A minibinder for a predicted Zn-dependent protease

A phenylalanine on a loop, its ring met by side chains from both helices of the binder, was the most distinctive residue of this site. It belonged to our target, the minimal metalloprotease (MMP)-like domain of a predicted Zn-dependent protease from Alphaproteobacteria. The structures and binding effects here are all model predictions, and experiments might show something different.

The target sequence: MTDAARFHDIAQRTVAGFPDPFRTGAQNVLVRVVDWPPQDILHDMQISNPLELTGMYDGVPMTQKSFADPAPFPDTVWLFREPILNEWRDRGDIELDDLIAHVTVHEFAHHFGWSDDDIAAIDRWWE

The starting design, an 88-residue minibinder: QSKEEAEEEFEEQEEKLERAAEEYEEAKREFEEISDELEEEIEENDDDDIVKELIKILDKAYKKLLQKAQKYFAAWIKYMAALKKRKR

Folding the sequences together gives this model.
């Protein structure tokens, strides 16, 4: 099963597996699954090949939030179904559910304040 | 990587995770204690300068808690990767 419902279910299960306090900290983060990155996002990020963007975090990381000045909009983790499927087919050596979980953890790492460099180190550990 | 090496890595990451969790819990208790002590004082105080200073103290404790949370999450990710390698 490769439909959006499977992607969303695996992402939610992944978040449910976070230890506290991270499971609680993720409760206000929306998870959305769409087939393709929106064209305006690709333009803003200067990405010409949409298959390069498997997910995205849109929000203010927790380390940048202020106790006295909460963010005005909900944070969102986006999963892009077709790019993820393409990577899964291209790699051939990973289970789809594991890849979905990996993309989910990657995007939530941004919410928890990780830089791209820090996340790259973690990606090597995830395989 | 040998099974012995994978087991040693897992045990190392497990120990680091336990320490990071303990440091987080300590920072959480510290933040909660500061929050309890200052919350009523902030609500009852009419002096804007004093209230700003109290909020600044609370925000500093909160930022420290978030830093410990970040280290704990990183340790959890490393632990899960090591566990996966140990189990195959």
């Amino acid at each position: 099963m490769t439909d959006a419902a499977r992607f969303h279910d695996i992402a939610q299960r992944t978040v449910a597996g976070f230890p506290d306090p991270f499971r609680t900290g993720a409760q206000n983060v929306l998870v959305r699954v769409v087939d393709w990155p929106p064209q305006d996002i690709l333009h803003d990020m200067q990405i010409s090949n949409p298959l390069e963007l498997t997910g995205m975090y849109d929000g203010v990381p927790m380390t940048q939030k202020s106790f006295a000045d909460p963010a005005p909009f909900p944070d969102t983790v986006w999963l892009f179904r077709e790019p993820i499927l393409n990577e899964w087919r291209d790699r051939g050596d990973i289970e789809l559910d594991d890849l979905i979980a990996h993309v989910t953890v990657h995007e939530f790492a941004h919410h928890f304040g990780w830089s791209d460099d820090d996340i790259a180190a973690i990606d090597r550990w995830w395989e | 990587q040998s099974k012995e090496e994978a087991e040693e890595e897992f045990e190392e990451q497990e120990e680091k995770l336990e320490r990071a969790a303990e440091e987080y819990e300590e920072a959480k208790r510290e933040f909660e204690e500061i929050s309890d002590e200052l919350e009523e004082e902030i609500e009852e105080n009419d002096d804007d300068d004093i209230v700003k200073e109290l909020i600044k103290i609370l925000d500093k404790a909160y930022k420290k808690l978030l830093q410990k949370a970040q280290k704990y999450f990183a340790a959890w990710i490393k632990y899960m990767a090591a566990l996966k390698k140990r189990k195959r």

That phenylalanine, target F67, lay against binder F31, L58 and Y62. Further along the binder's second helix, F73 sat among target F18, F22, A109 and F112, while binder Q70 and A74 met target W114. Every mutation that follows was made in the binder.

1. In the presence of F31R and F73N, predicted binding appeared diminished relative to the starting design. Binder F31, on the first helix, had rested on target F67, and binder F73 on the hydrophobic patch around target F22. The variant could not be placed reliably. Trading either ring for a charged or polar group may have been responsible.

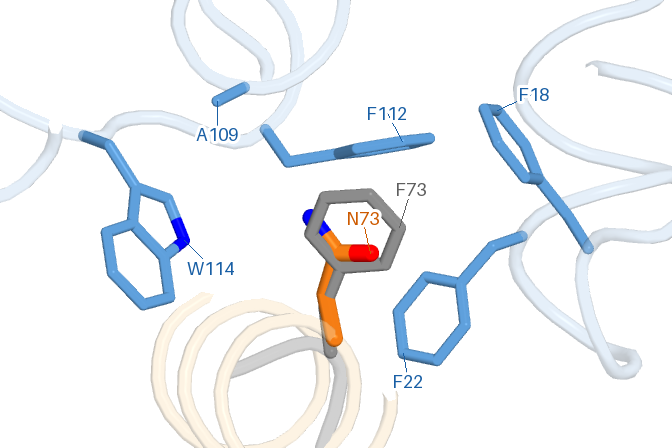
F73N, laid onto the earlier design's pose, with the old side chain gray, the new one orange, and target F18, F22, A109 and F112 blue. In every panel, a dashed line is a polar contact in that particular model; the text goes by what most predictions agree on, which may be fewer bonds.

2. The F73Q variant's modelled binding underperformed the starting design. No dependable pose emerged, but this time the loss could be traced to one position. A polar amide was probably a poor substitute for a ring among target F18, F22 and F112.

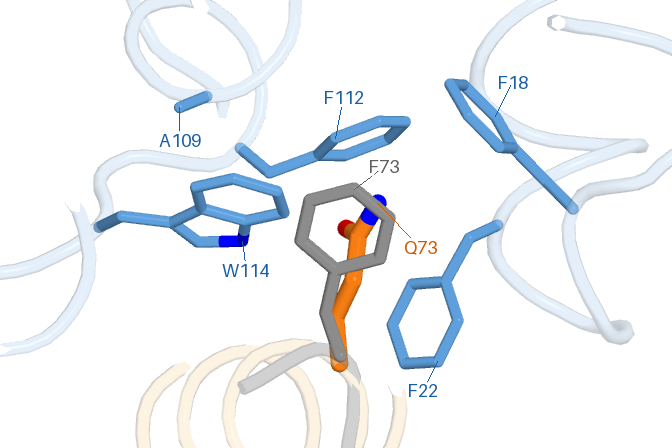
F73Q beside target F18, F22, A109 and F112.

3. Against the starting design, the F31W variant roughly tied on predicted affinity. Tryptophan leaned on target F67 as phenylalanine had, so the larger ring seemed to add little, and it was not kept.

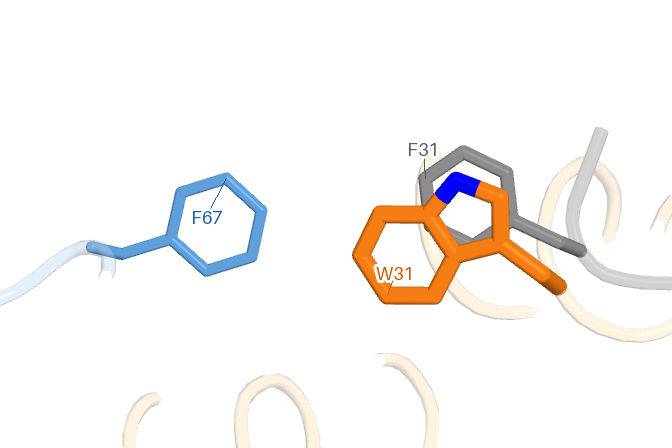
F31W beside target F67.

4. In terms of computed binding, I55L with L66N and Q70A was an improvement over the starting design. On the second helix, L55 settled against target A68, which isoleucine had only grazed. Binder N66 stayed against target M62 and T63 and added a hydrogen bond to the M62 backbone, something leucine's side chain cannot do. Binder A70 gave up glutamine's hydrogen bond to the target G113 backbone, but its own backbone bonded to target W114. The helix may have seated more closely, although no single mutation could take the credit. All three were carried forward.

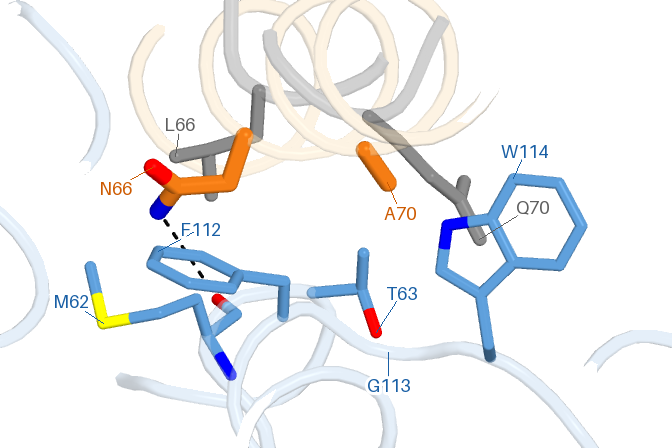
Q70A and L66N with target M62, T63, G113 and W114.

5. With L55Y, N66L and A70V, predicted binding appeared greatly diminished relative to the best design so far. The replaced residues had engaged target A68, M62 and W114, respectively, and their successors' contacts were too uncertain to read. Added bulk or the loss of asparagine's hydrogen bond could have contributed.

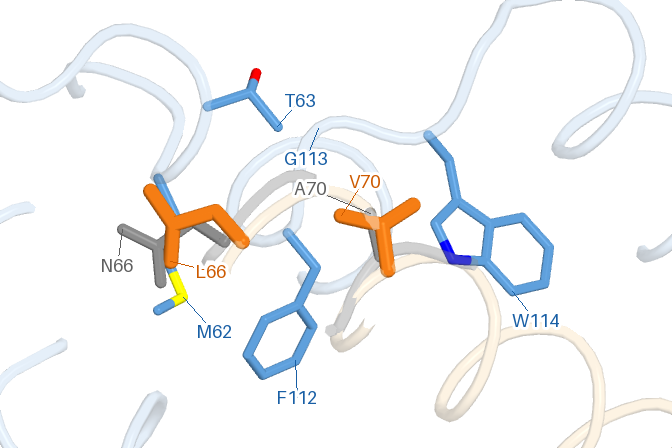
A70V and N66L with target M62, T63, G113 and W114.

6. The A74M variant's predicted binding outperformed the best design so far. Both residues touched target W114 from the second helix, so no new partner explained the gain. Methionine's long, flexible, nonpolar side chain may simply have covered the indole better. It was retained.

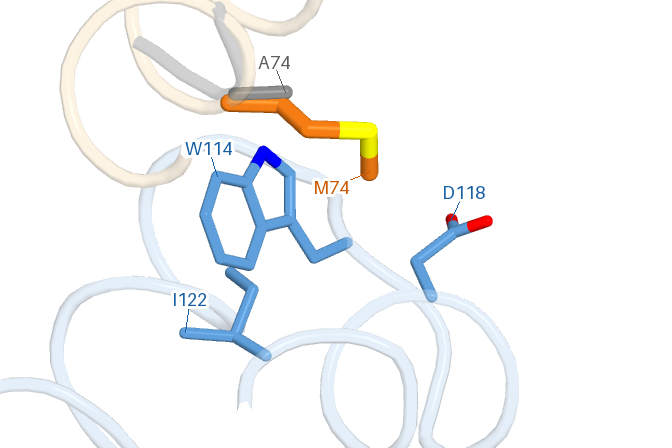
A74M near target W114, D118 and I122.

7. Against the best design so far, the variant with Y24E, Y62Q and Q67E lost heavily on expected affinity. Binder E24 still met target P21, and position 67 still only brushed target T63. Binder Q62 kept target F67 but lost K65. Removing aromatic faces from proline and phenylalanine plausibly hurt, though the added negative charges might also have mattered.

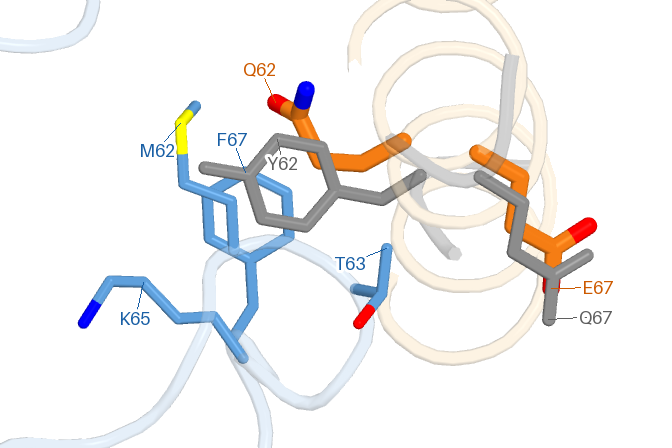
Y62Q and Q67E with target T63, K65 and F67.

8. For modelled binding, A70E with M74Q was a large step backward from the best design so far. Binder E70 pressed against target T63, F112, G113 and W114, lost alanine's backbone hydrogen bond, and approached the like charge of target D118. Binder Q74 stayed on target W114 and hydrogen-bonded to D118. Crowding and repulsion may have outweighed that new bond.

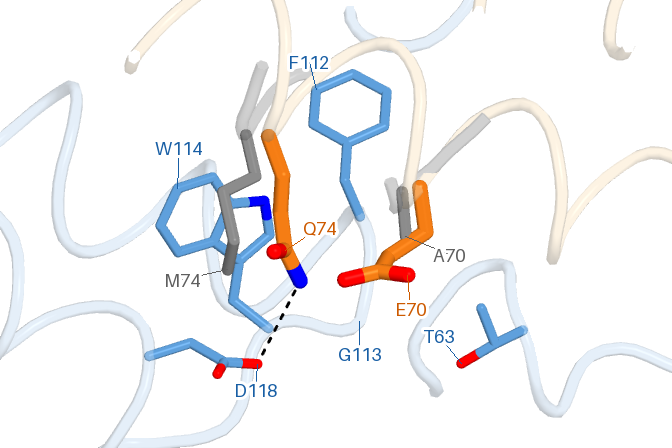
A70E and M74Q among target T63, F112, W114 and D118.

9. In the presence of L58I and A70L, computed binding appeared much weaker than in the best design so far. Binder position 58 kept its contact with target F67. Binder L70 met the same target residues as glutamate had, and likewise lost the backbone bond to target W114. Since leucine is uncharged, this suggested a problem of fit.

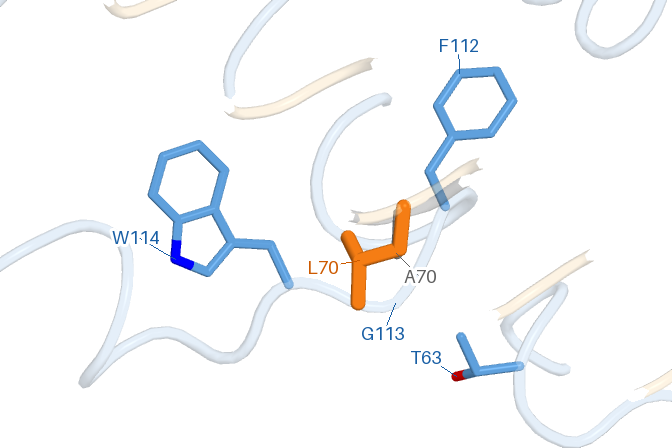
A70L among target T63, F112, G113 and W114.

10. The variant with D59Q, N66A and A70D fell far short of the best design so far in predicted binding. Each original residue had made hydrogen bonds: D59 to target S66, F67 and A68, N66 to target M62, and A70 to target W114. Without a trustworthy pose, disruption of those bonds remained only a plausible explanation.

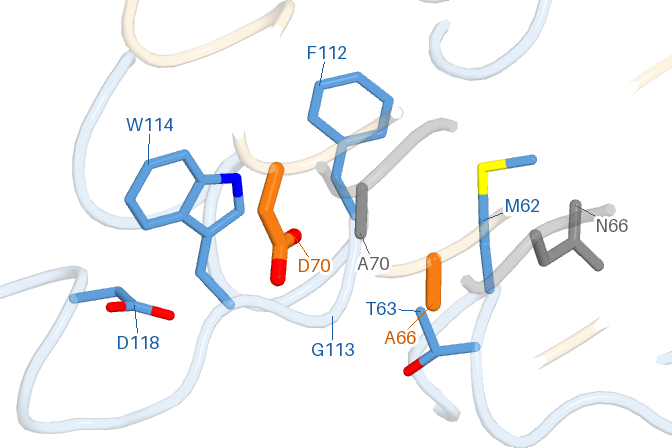
A70D and N66A with target M62, T63, W114 and D118.

11. Against the best design so far, F31W in this newer background about tied on computed affinity. Either ring lay on target F67, and the loss of a hydrogen bond from binder K84 to the target E127 backbone had no evident cost. Phenylalanine stayed.

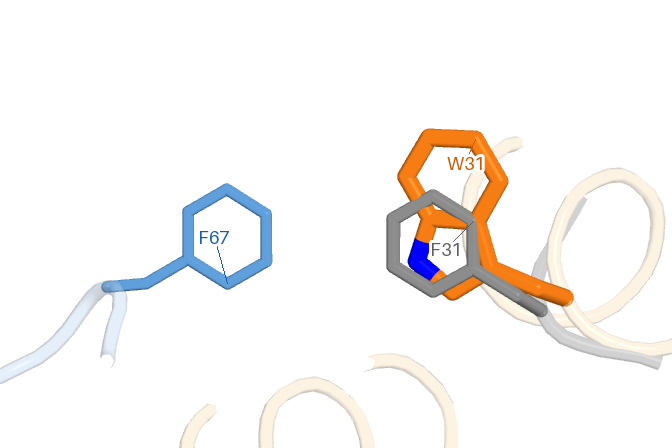
F31W next to target F67.

12. In terms of predicted binding, F31Y with M74R was a major setback from the best design so far. The old side chains had touched target F67 and W114, and the new ones could not be located with confidence. Because position 31 had tolerated another ring, the charged arginine was the likelier cause, though it was not tested alone.

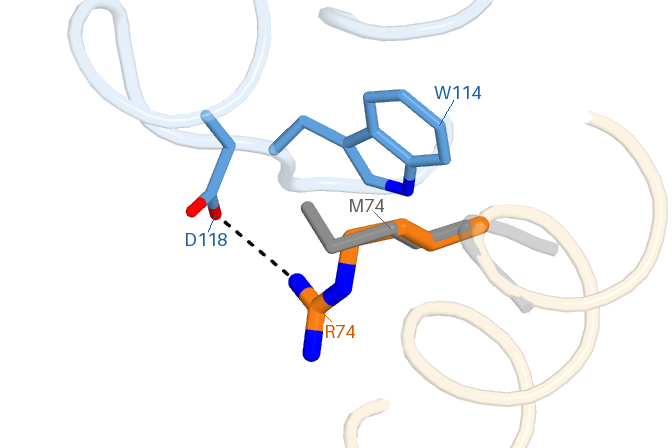
M74R near target W114 and D118.

13. With L17Y and K85R, modelled binding appeared enhanced over the best design so far. Neither position had made a consistent contact before. Now Y17, on the first helix, skimmed target P19, and R85, on the second, just reached target W125. Such faint contacts did not really explain the gain. Both mutations were carried forward.

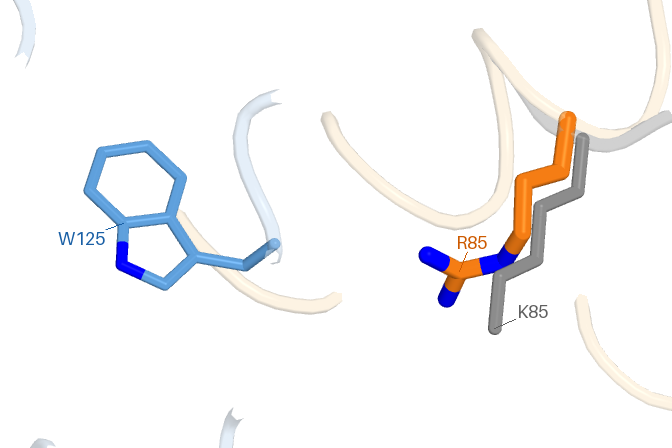
K85R beside target W125.

14. The A70I variant's predicted binding greatly underperformed the best design so far. Alanine had nestled against target W114 and bonded to it through the backbone, whereas isoleucine yielded no reliable arrangement. Here position 70 was isolated, and a bulky branched side chain probably prevented that close approach.

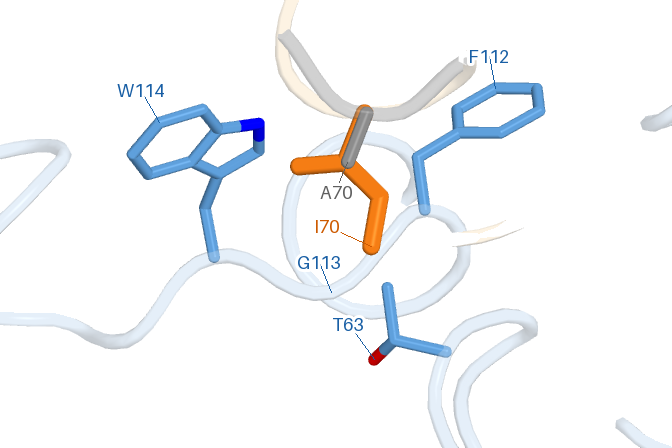
A70I, laid onto the earlier design's pose, with target T63, F112, G113 and W114.

15. Against the best design so far, the A69L variant won on expected affinity. Alanine had scarcely reached target F22 from the second helix, while leucine lay against target P21, F22 and F112. It apparently filled spare hydrophobic space, right next door to a position where bulk had been costly. Leucine was kept.

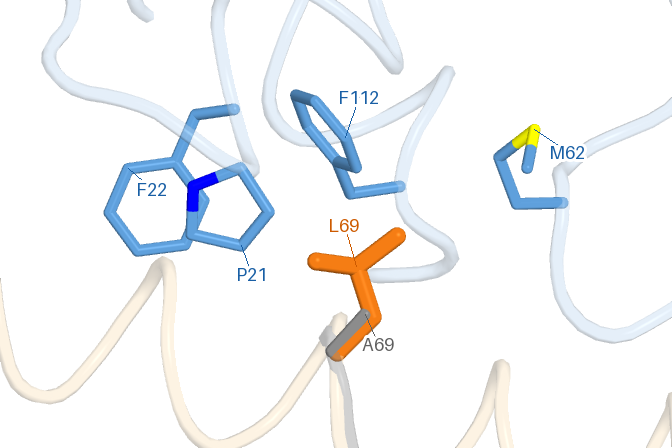
A69L with target P21, F22, M62 and F112.

16. For computed binding, N66R with A70E and F73L was a long step backward from the best design so far. These mutations altered the binder's hydrogen-bonding partners for target M62 and W114 and removed its ring from the patch around target F22. The pose was uncertain, and any of them could have contributed.

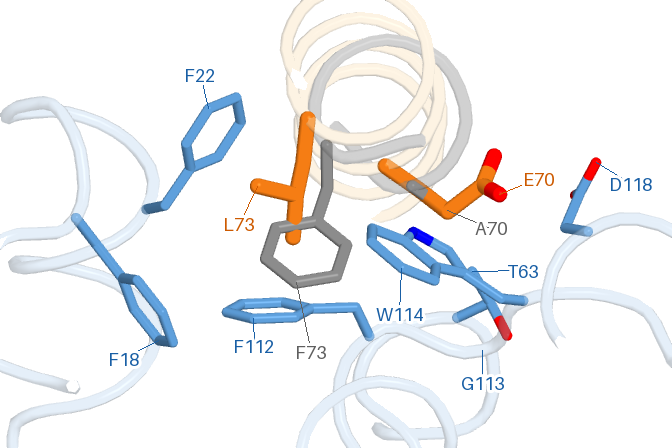
F73L and A70E with target F18, F22, F112, W114 and D118.

17. In the presence of Y62D and F73V, predicted binding appeared sharply diminished from the best design so far. Binder D62 retained target F67 but lost K65, and binder V73 reached target F22 and F112 but no longer F18 or A109. Binder D59 also lost its bonds to target S66 and A68. The shorter side chains likely left both patches poorly covered.

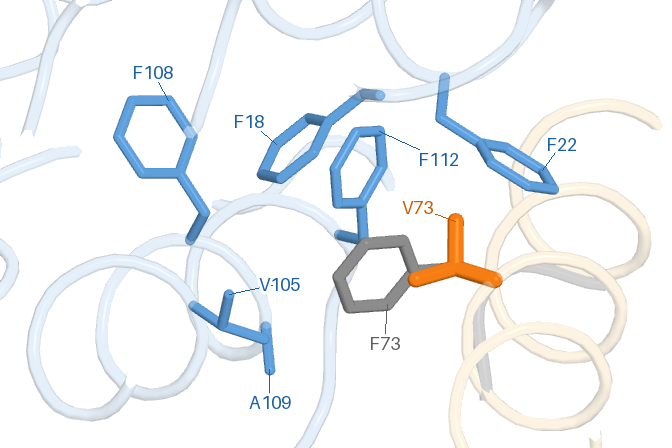
F73V among target F18, F22, A109 and F112.

18. The variant with F31L and D59N paralleled the best design so far in modelled binding. Binder L31 lost steady contact with target F67, while binder N59 kept only the hydrogen bond to that residue's backbone. The lost contacts were perhaps dispensable, or offset as binder Y62 reached target S66 and binder F73 reached target F108. Neither mutation was adopted.

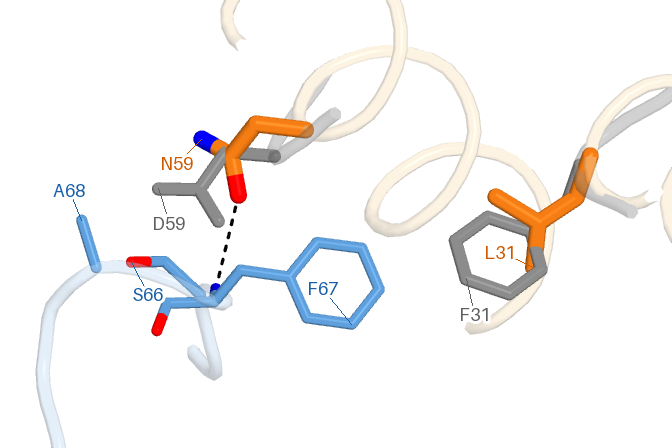
D59N and F31L with target S66, F67 and A68.

19. Against the best design so far, the Q67N variant essentially tied on predicted affinity. Both amides merely grazed target T63, so shortening the side chain presumably changed little. Glutamine remained.

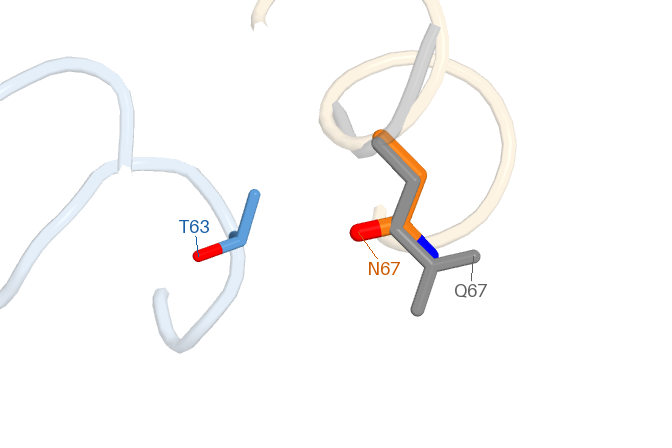
Q67N beside target T63.

The best design overall was variant 15, which carried L17Y, I55L, L66N, A69L, Q70A, A74M and K85R. It was predicted to bind far better than the start, with a confidently modelled interface.

Its sequence: QSKEEAEEEFEEQEEKYERAAEEYEEAKREFEEISDELEEEIEENDDDDIVKELLKILDKAYKKLNQKLAKYFMAWIKYMAALKRRKR

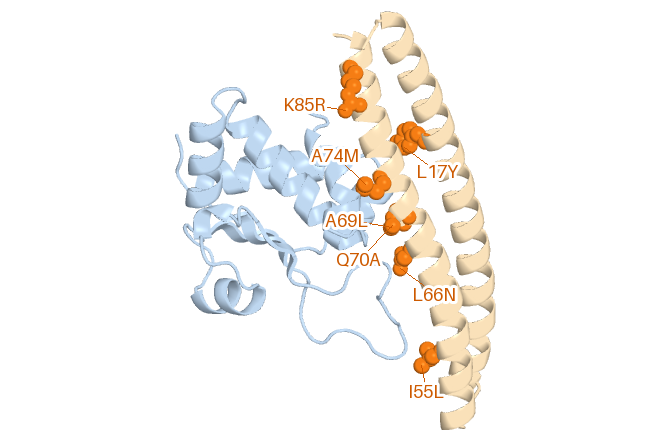
The whole final complex, with the target pale blue, the binder pale orange, and side chains that differ from the start as orange spheres.

So what did this target want? The predictions favored a binder whose second helix carried most of the interface on a largely hydrophobic face. They preferred phenylalanine at 73 and leucine at 69 against target F22 and F112, with binder Y72 and W76 alongside. At target W114, they favored a small alanine at 70 and a long, nonpolar methionine at 74.

Along the target loop from M62 to A68, the favored binder offered L55, a hydrogen-bonding N66 and an aromatic Y62, though these were only tested in combinations, as were Y17 and R85 at the edge. Binder positions 31 and 67 were more forgiving, and 59 accepted asparagine in a variant that kept its bond to the target F67 backbone. The predictions argued against polar or smaller residues at 73, branched or acidic ones at 70 and, less certainly, polar or charged replacements for the binder's Y62 and M74.